A binder for this site has to cover a largely nonpolar patch of helices and loops while living alongside the glutamates, lysine and arginine at its rim. Burying greasy surface is generally favorable, but a charge or hydrogen-bonding group buried without a partner carries a cost. The target is the bacterial aldehyde ferredoxin oxidoreductase C-terminal domain-containing protein, or possibly one domain of it. None of these binders has been made or tested, so structures and binding effects alike are predictions.

The target sequence: MQHVWNGYHFLGGPTIAWAMECWEEGKLTMEDTGGIELKYGNAEAMVKITEMIAKREGFGEILAEGSKKAAEIIGRGTEEYLIP

The starting minibinder, 94 residues long: PGLGGDSASERAERRKRRIAFFRAAKKLLDEKESQELQNVDNSKSLSPAEKRESRNRTRTRFGTLIEHARMLAGQDVSSEILNEGLSVIQKSLQ

A model of the two together, with the target as the first chain:
Amino acid sequence: MQHVWNGYHFLGGPTIAWAMECWEEGKLTMEDTGGIELKYGNAEAMVKITEMIAKREGFGEILAEGSKKAAEIIGRGTEEYLIP
Amino acid sequence: PGLGGDSASERAERRKRRIAFFRAAKKLLDEKESQELQNVDNSKSLSPAEKRESRNRTRTRFGTLIEHARMLAGQDVSSEILNEGLSVIQKSLQ
Repeated sequence: MQHVWNGYHFLGGPTIAWAMECWEEGKLTMEDTGGIELKYGNAEAMVKITEMIAKREGFGEILAEGSKKAAEIIGRGTEEYLIP
Repeated sequence: PGLGGDSASERAERRKRRIAFFRAAKKLLDEKESQELQNVDNSKSLSPAEKRESRNRTRTRFGTLIEHARMLAGQDVSSEILNEGLSVIQKSLQ
């Protein structure tokens, strides 16, 4: 089942879109991300996150597992932003 | 000239660069994903269940990277950001 998001949702729930929503809702902190502000439109952060996912470093290692697993690791209500 | 607004030609050129970025990024990511999946399949130390799990984790990581590249390409960003994004993908996958 496909949902229309502002370009973030392709075939499921994009993990970075989930992380950005968690950030905008105050559920992620600088400690969680290693100092990265996951504000929508922060292209520099997106490039850094790309590197971290590819290298399995820090927050990128968590994101590399996908949003469902990342939400399980982080907790704190972040599961509420997962896309079915 | 007074106000620093974009022309339609400039917006179209930036759109072409975003499309080119995504195509290049996806090609690199697909190629590396195929290589890593082959390494999993050829493993002599993983059980069939472990191979299935490792393939799933590989597909998830590369799917996340492709989603991320698509989202970056969907933003109206500078060519410097796109070039850095592609460079990061190339270097991280070597």

The binder lays its second helix across the target's Thr15, Ile16, Met46, Thr50, Ile53 and Ala54, with its third helix alongside. Each mutant is compared with the parent sequence, the best design so far, and its substitutions are kept only if it ranks higher.

We begin with glutamate 36 to glutamine, in the binder's first helix, where the glutamate grazes the target's Arg56. Swap it in and the predicted binder ends up weaker. Gln36 has no lasting contact, though the binder's Glu67 gains a hydrogen bond to the target's Thr15. Losing a negative charge near the arginine may be the cost.

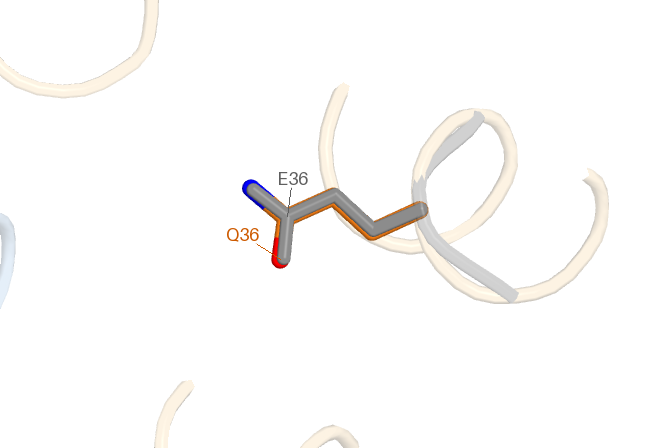
Glutamate 36 to glutamine, with no target residue near enough to draw; close-ups show old side chains in gray, new ones in orange and target residues in blue. In every panel, a dashed line is a polar contact in that particular model; a bond that most other predictions lack is treated as absent in the text.

Next come glutamate 67 to serine and methionine 71 to glutamate, both in the second helix. Glu67 brushes the target's Gly13, Pro14 and Thr15, while Met71 rests on its Ile16, Met20 and Met46. The resulting binder is predicted to be far looser than the parent sequence, with no reliable docking arrangement. A carboxylate in that greasy pocket is the likely problem, though the serine may contribute.

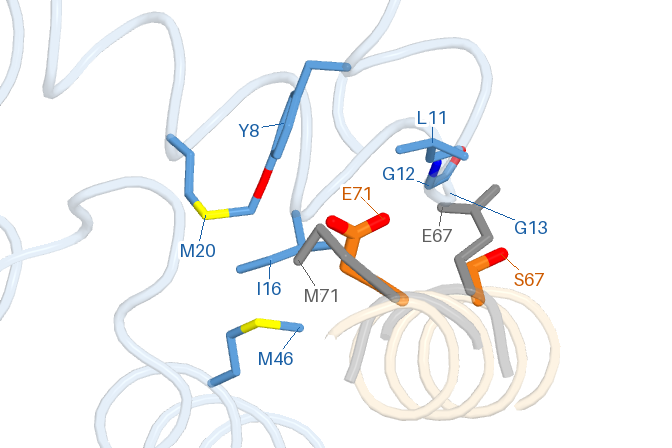
Methionine 71 to glutamate and glutamate 67 to serine, with the target's Gly13, Ile16, Met20 and Met46.

Another mutant pairs glutamate 67 to aspartate with glutamine 75 to methionine, the latter a loop residue skimming the target's Gly41, Asn42, Ala43 and Met46. In silico, the pair should raise affinity. Asp67 settles against the target's Gly12 and Gly13, and Met75 against Gly41, Ala43 and Met46. Closer packing at either spot could account for the gain, and both substitutions enter the parent sequence.

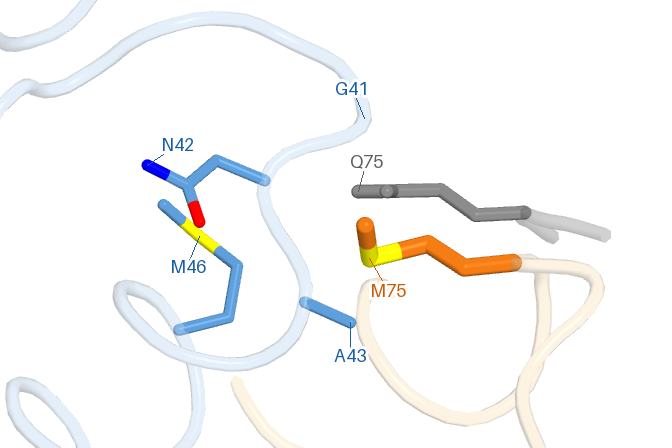
Glutamine 75 to methionine, with the target's Gly41, Asn42, Ala43 and Met46.

Threonine 64 to arginine and valine 88 to arginine replace residues that touch the target's Thr15 and Ile53, and its Glu51, respectively. With these, the modelled association deteriorates sharply and no convincing complex forms. Long, charged side chains probably overfill one or both spaces.

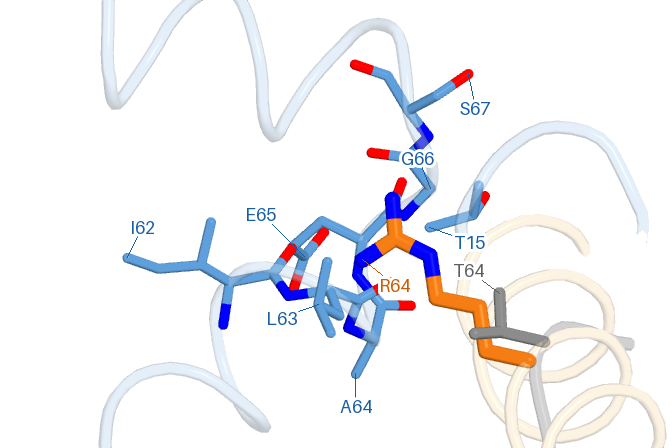
Threonine 64 to arginine, overlaid on the parent pose near the target's Thr15, Leu63 and Ala64.

Methionine 71 to lysine alters a residue now touching the target's Tyr8, Gly12, Ile16 and Met46, with a backbone hydrogen bond to Leu11. Relative to the parent sequence, it is predicted to bind far worse, and its placement is uncertain. Lysine is about as long as methionine, so burying its charge is the probable penalty, consistent with the glutamate mutant.

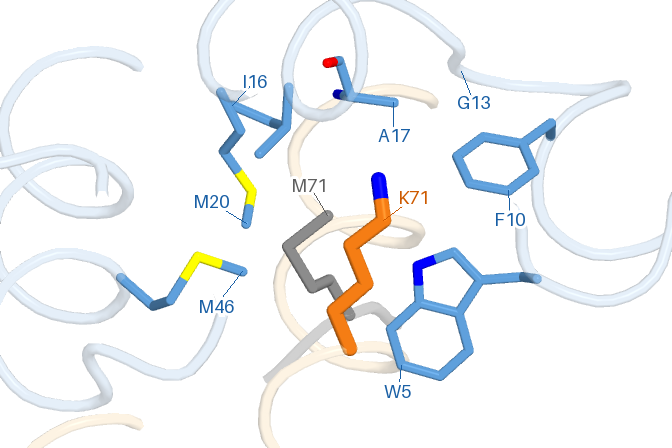
Methionine 71 to lysine, with the target's Phe10, Ile16, Met20 and Met46.

Now consider arginine 61 to leucine with valine 88 to isoleucine. Arg61 lies against the target's Ala64 and, despite their like charges, Arg56; Val88 meets Glu51. The predicted call is greatly reduced binding, without a dependable pose. Either the arginine's lost reach or the added bulk at 88 could be responsible.

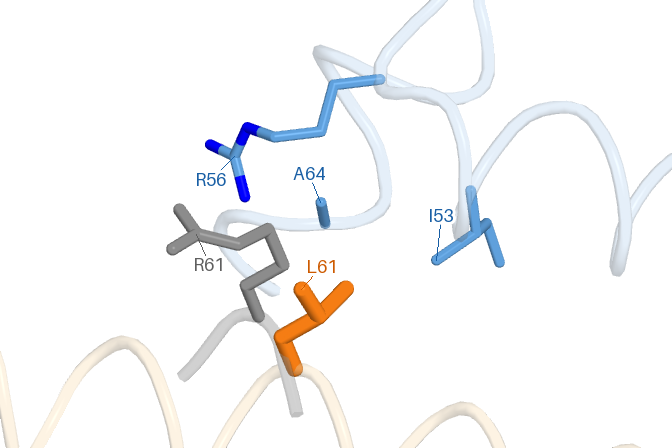
Arginine 61 to leucine, with the target's Ile53, Arg56 and Ala64.

Valine 88 to alanine trims that same third-helix contact with the target's Glu51. Make the swap and the computed binder ends up much weaker. Ala88 hardly reaches Glu51, the binder's Glu84 leaves Val47, and its His68 shifts from Thr50 to Ile53. The valine may act as a spacer that seats both helices.

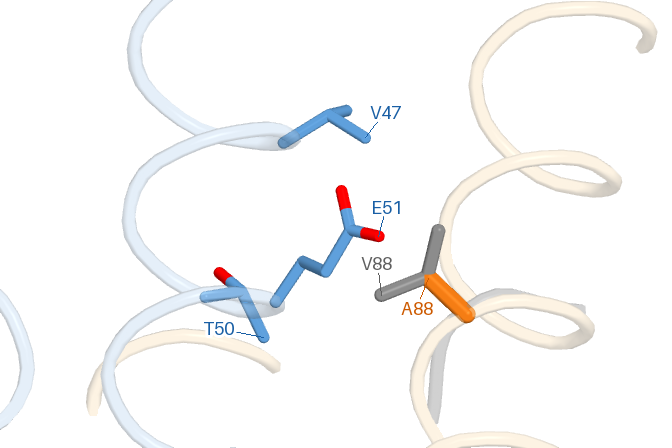
Valine 88 to alanine, with the target's Val47, Thr50 and Glu51.

Arginine 70 to glutamine and leucine 72 to valine change second-helix residues resting on the target's Leu11 and Met46, respectively. This mutant is expected to bind much more loosely than the parent sequence. Gln70 moves to the target's Tyr8, Val72 keeps Met46, and the binder's Leu65 picks up Thr50. These contacts do not explain so large a drop.

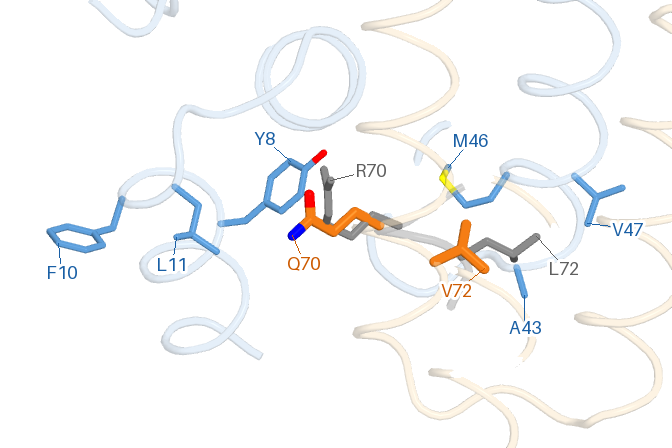
Leucine 72 to valine and arginine 70 to glutamine, with the target's Tyr8, Leu11 and Met46.

Threonine 64 to isoleucine comes with glycine 74 to serine. The threonine sits on the target's Thr15 and Ile53, and the glycine just reaches Leu11. In silico, these should increase affinity. Ile64 keeps both contacts and adds the target's Ala64, while Ser74 has no steady partner. The binder's Leu65 gains Thr50, and its His68 trades Met46 and Thr50 for Ile53. A fully nonpolar side chain plausibly suits position 64, but serine might also steady the helix. Both are carried forward.

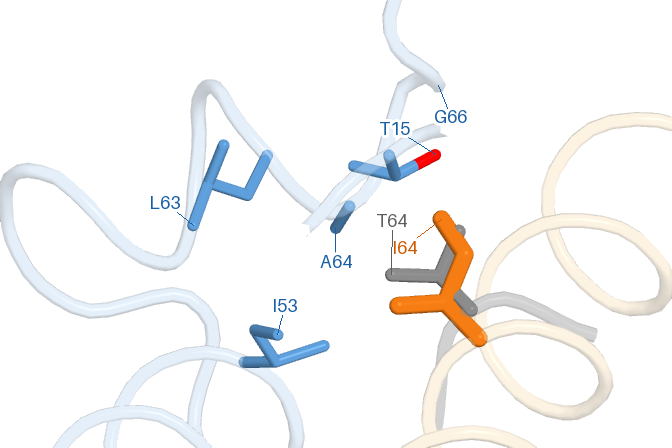
Threonine 64 to isoleucine, with the target's Thr15, Ile53 and Ala64.

Leucine 65 to valine and leucine 72 to methionine reshape two nonpolar contacts, the first with the target's Thr50, Ile53 and Ala54, the second now with Val47. With this pair, predicted association falls steeply, leaving no trustworthy pose. Valine may be too short, although the methionine cannot be cleared.

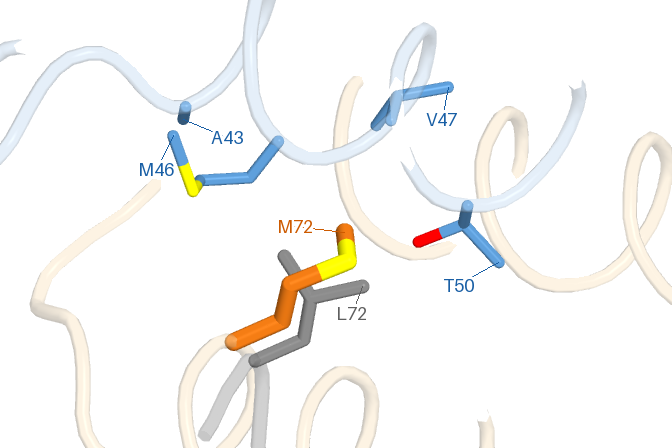
Leucine 72 to methionine, with the target's Ala43, Met46, Val47 and Thr50.

Leucine 65 to phenylalanine puts a ring at that same Thr50, Ile53 and Ala54 patch of the target. Against the parent sequence, it is predicted to bind far worse and finds no well-defined position. Being hydrophobic is apparently insufficient here; the space seems shaped for leucine.

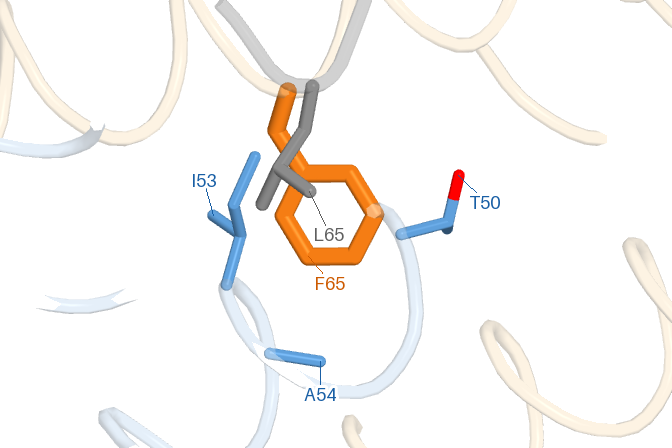
Leucine 65 to phenylalanine, with the target's Thr50, Ile53 and Ala54.

Histidine 68 to asparagine changes a central residue whose ring touches the target's Ile16, Ile49 and Ile53. The prediction is greatly enhanced binding. Asn68 keeps Ile16 and hydrogen-bonds to Thr50, as the histidine did in the starting design. The binder's Asp67 loses Gly12 and Gly13, and its Leu72 loses Val47. A smaller polar group likely satisfies the threonine hydroxyl with less crowding. Asn68 joins the parent sequence.

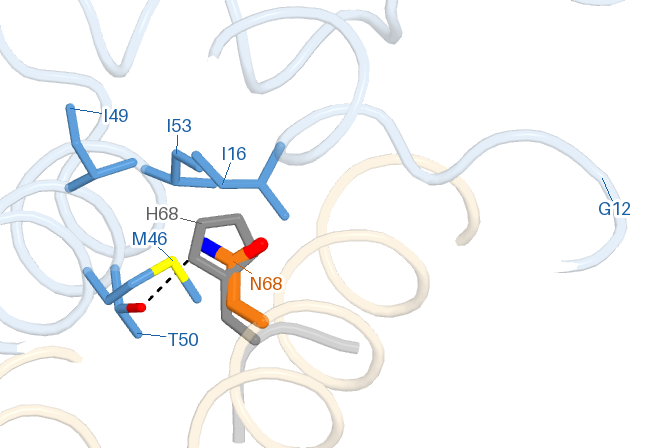
Histidine 68 to asparagine, with the target's Ile16, Ile49, Thr50 and Ile53.

Glutamate 84 to arginine reverses a third-helix charge resting on the target's Val47. Swap it in and predicted binding stays about the same. Arg84 forms a salt bridge with the target's Glu44, and the binder's Ile81 meets Ala43. An ion pair at the rim may gain little over contact with water, and the parent sequence stands.

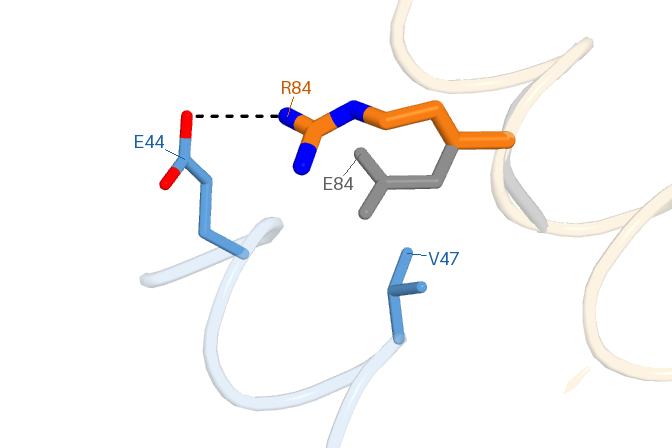
Glutamate 84 to arginine, with the target's Glu44 and Val47.

Glutamine 38 to alanine, at a first-helix position with no regular target contact, accompanies isoleucine 64 to valine, which shortens the residue on the target's Thr15, Ile53 and Ala64. The result is modelled as roughly as tight as the parent sequence. Val64 holds Thr15 and Ile53 but drops Ala64, while the binder's Arg61 shifts from Ile53 to Ala54. Isoleucine's extra carbon seems dispensable.

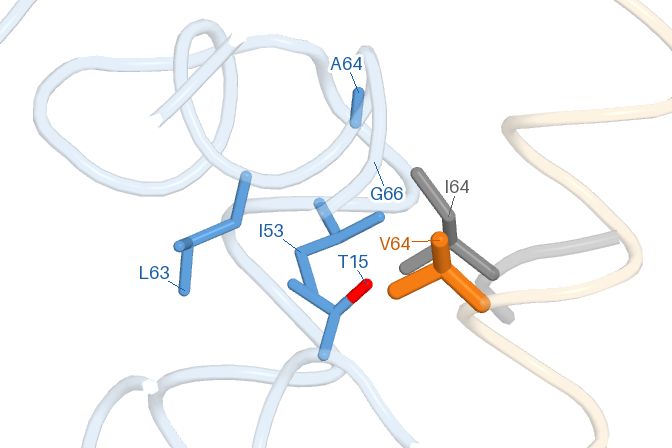
Isoleucine 64 to valine, with the target's Thr15, Ile53 and Ala64.

Methionine 75 to proline replaces the loop residue lying on the target's Gly41 and Ala43. In silico, it should leave affinity about unchanged. Pro75 makes no steady contact, but the binder's Asn68 gains Met46, Met71 gains a backbone hydrogen bond to Trp5, and Leu72 moves from Ala43 to Val47. Those adjustments may compensate, or the methionine may contribute little.

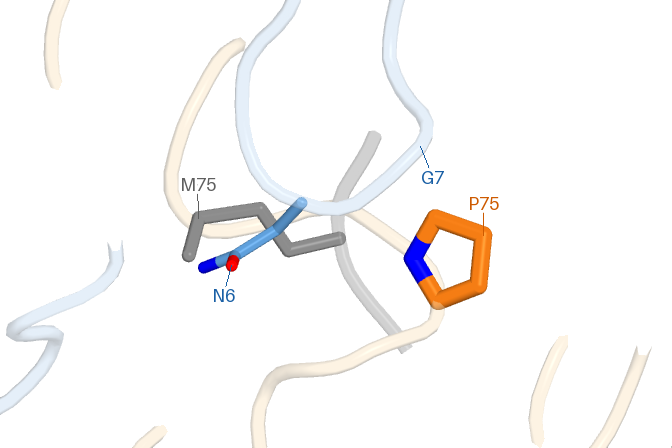
Methionine 75 to proline, the parent overlaid on the new pose, with the target's Asn6 and Gly7.

Arginine 61 to glutamate is combined with valine 88 to alanine. Arg61 touches the target's Ile53, Arg56 and Ala64 and hydrogen-bonds to the Ala54 backbone, while Val88 covers Val47 and Glu51. With both, computed association worsens drastically and no credible pose emerges. Ala88 was costly alone, so this says little about placing an acid near Arg56.

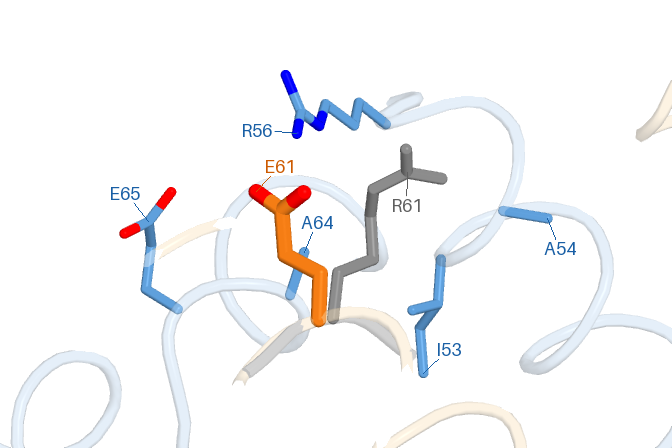
Arginine 61 to glutamate, overlaid on the parent pose with the target's Ala54, Arg56 and Glu65.

Isoleucine 89 to leucine alters a third-helix residue in faint contact with the target's Thr50. Relative to the parent sequence, predicted binding is much the same. Leu89 meets Thr50 more fully and the binder's Leu93 reaches Ala54, but its Arg61 loses Ile53. The changes may simply cancel.

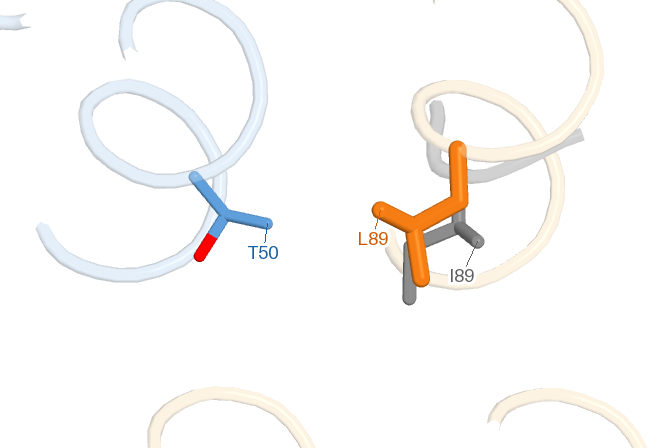
Isoleucine 89 to leucine, with the target's Thr50.

Serine 74 to phenylalanine and valine 77 to tryptophan put aromatics where the serine has no lasting contact and the loop valine grazes the target's Ala43. The predicted call is a heavy loss of binding, with the docking unresolved. One or both rings may crowd the target or distort the binder's turn.

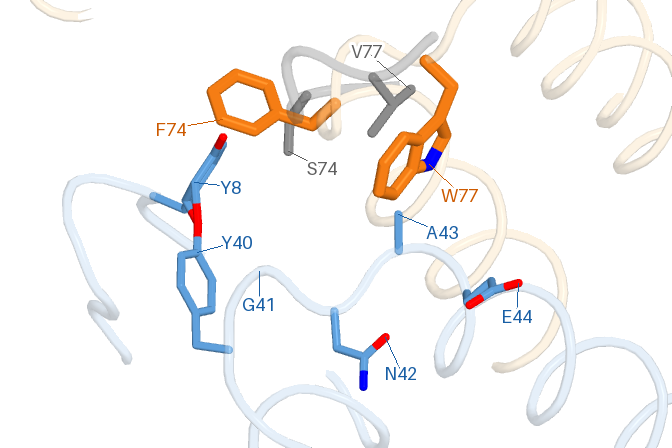
Serine 74 to phenylalanine and valine 77 to tryptophan, overlaid on the parent pose with the target's Tyr8, Tyr40 and Ala43.

Leucine 65 to proline revisits the contact with the target's Thr50, Ile53 and Ala54. Put it in and the modelled binder ends up far weaker, lacking any reliable pose. Like the other replacements here it gives up leucine's fit, and proline probably disrupts the helix too.

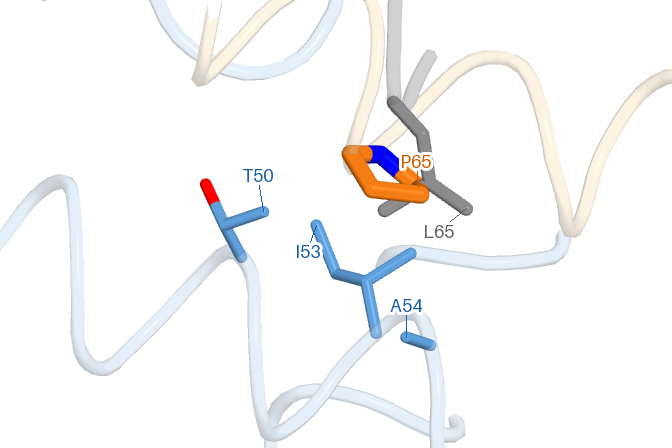
Leucine 65 to proline, overlaid on the parent pose with the target's Thr50, Ile53 and Ala54.

The best design overall carries Ile64, Asp67, Asn68, Ser74 and Met75. It is predicted to bind far better than the start, and its modelled interface is well defined.

Its sequence: PGLGGDSASERAERRKRRIAFFRAAKKLLDEKESQELQNVDNSKSLSPAEKRESRNRTRTRFGILIDNARMLASMDVSSEILNEGLSVIQKSLQ

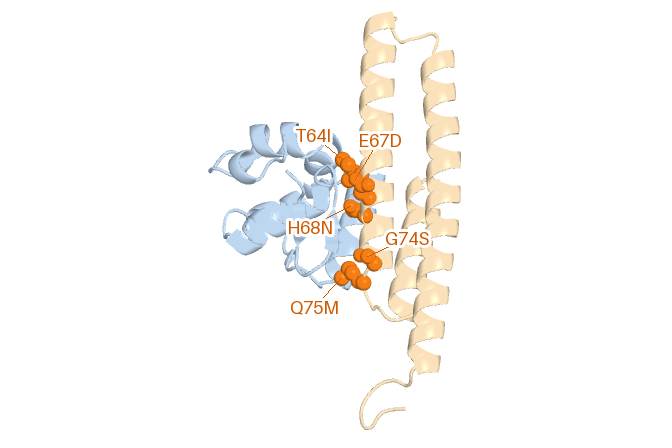
The whole final complex, with the target pale blue, the binder pale orange and side chains that differ from the start as orange spheres.

What the predictions favor is a closely fitted, mostly nonpolar second helix with a compact hydrogen-bonding residue at its center. That means binder Asn68 facing the target's Thr50, Leu65 on Thr50, Ile53 and Ala54, isoleucine or valine at 64 over Thr15 and Ile53, and Met71 against Phe10, Ile16 and Met46. On the third helix, they favor Val88 against the target's Val47 and Glu51. Binder Arg61 and Leu72 are prudent to keep, though neither was changed alone, while positions 75, 84 and 89 tolerate the alternatives tried.

They disfavor charge at 71, a ring or proline at 65, and shrinking 88 to alanine. Less certainly, because the substitutions came in pairs, they warn against arginine at 64 or 88 and large aromatics at 74 or 77. An added salt bridge at the rim brings no predicted gain; fit at the center appears to matter more.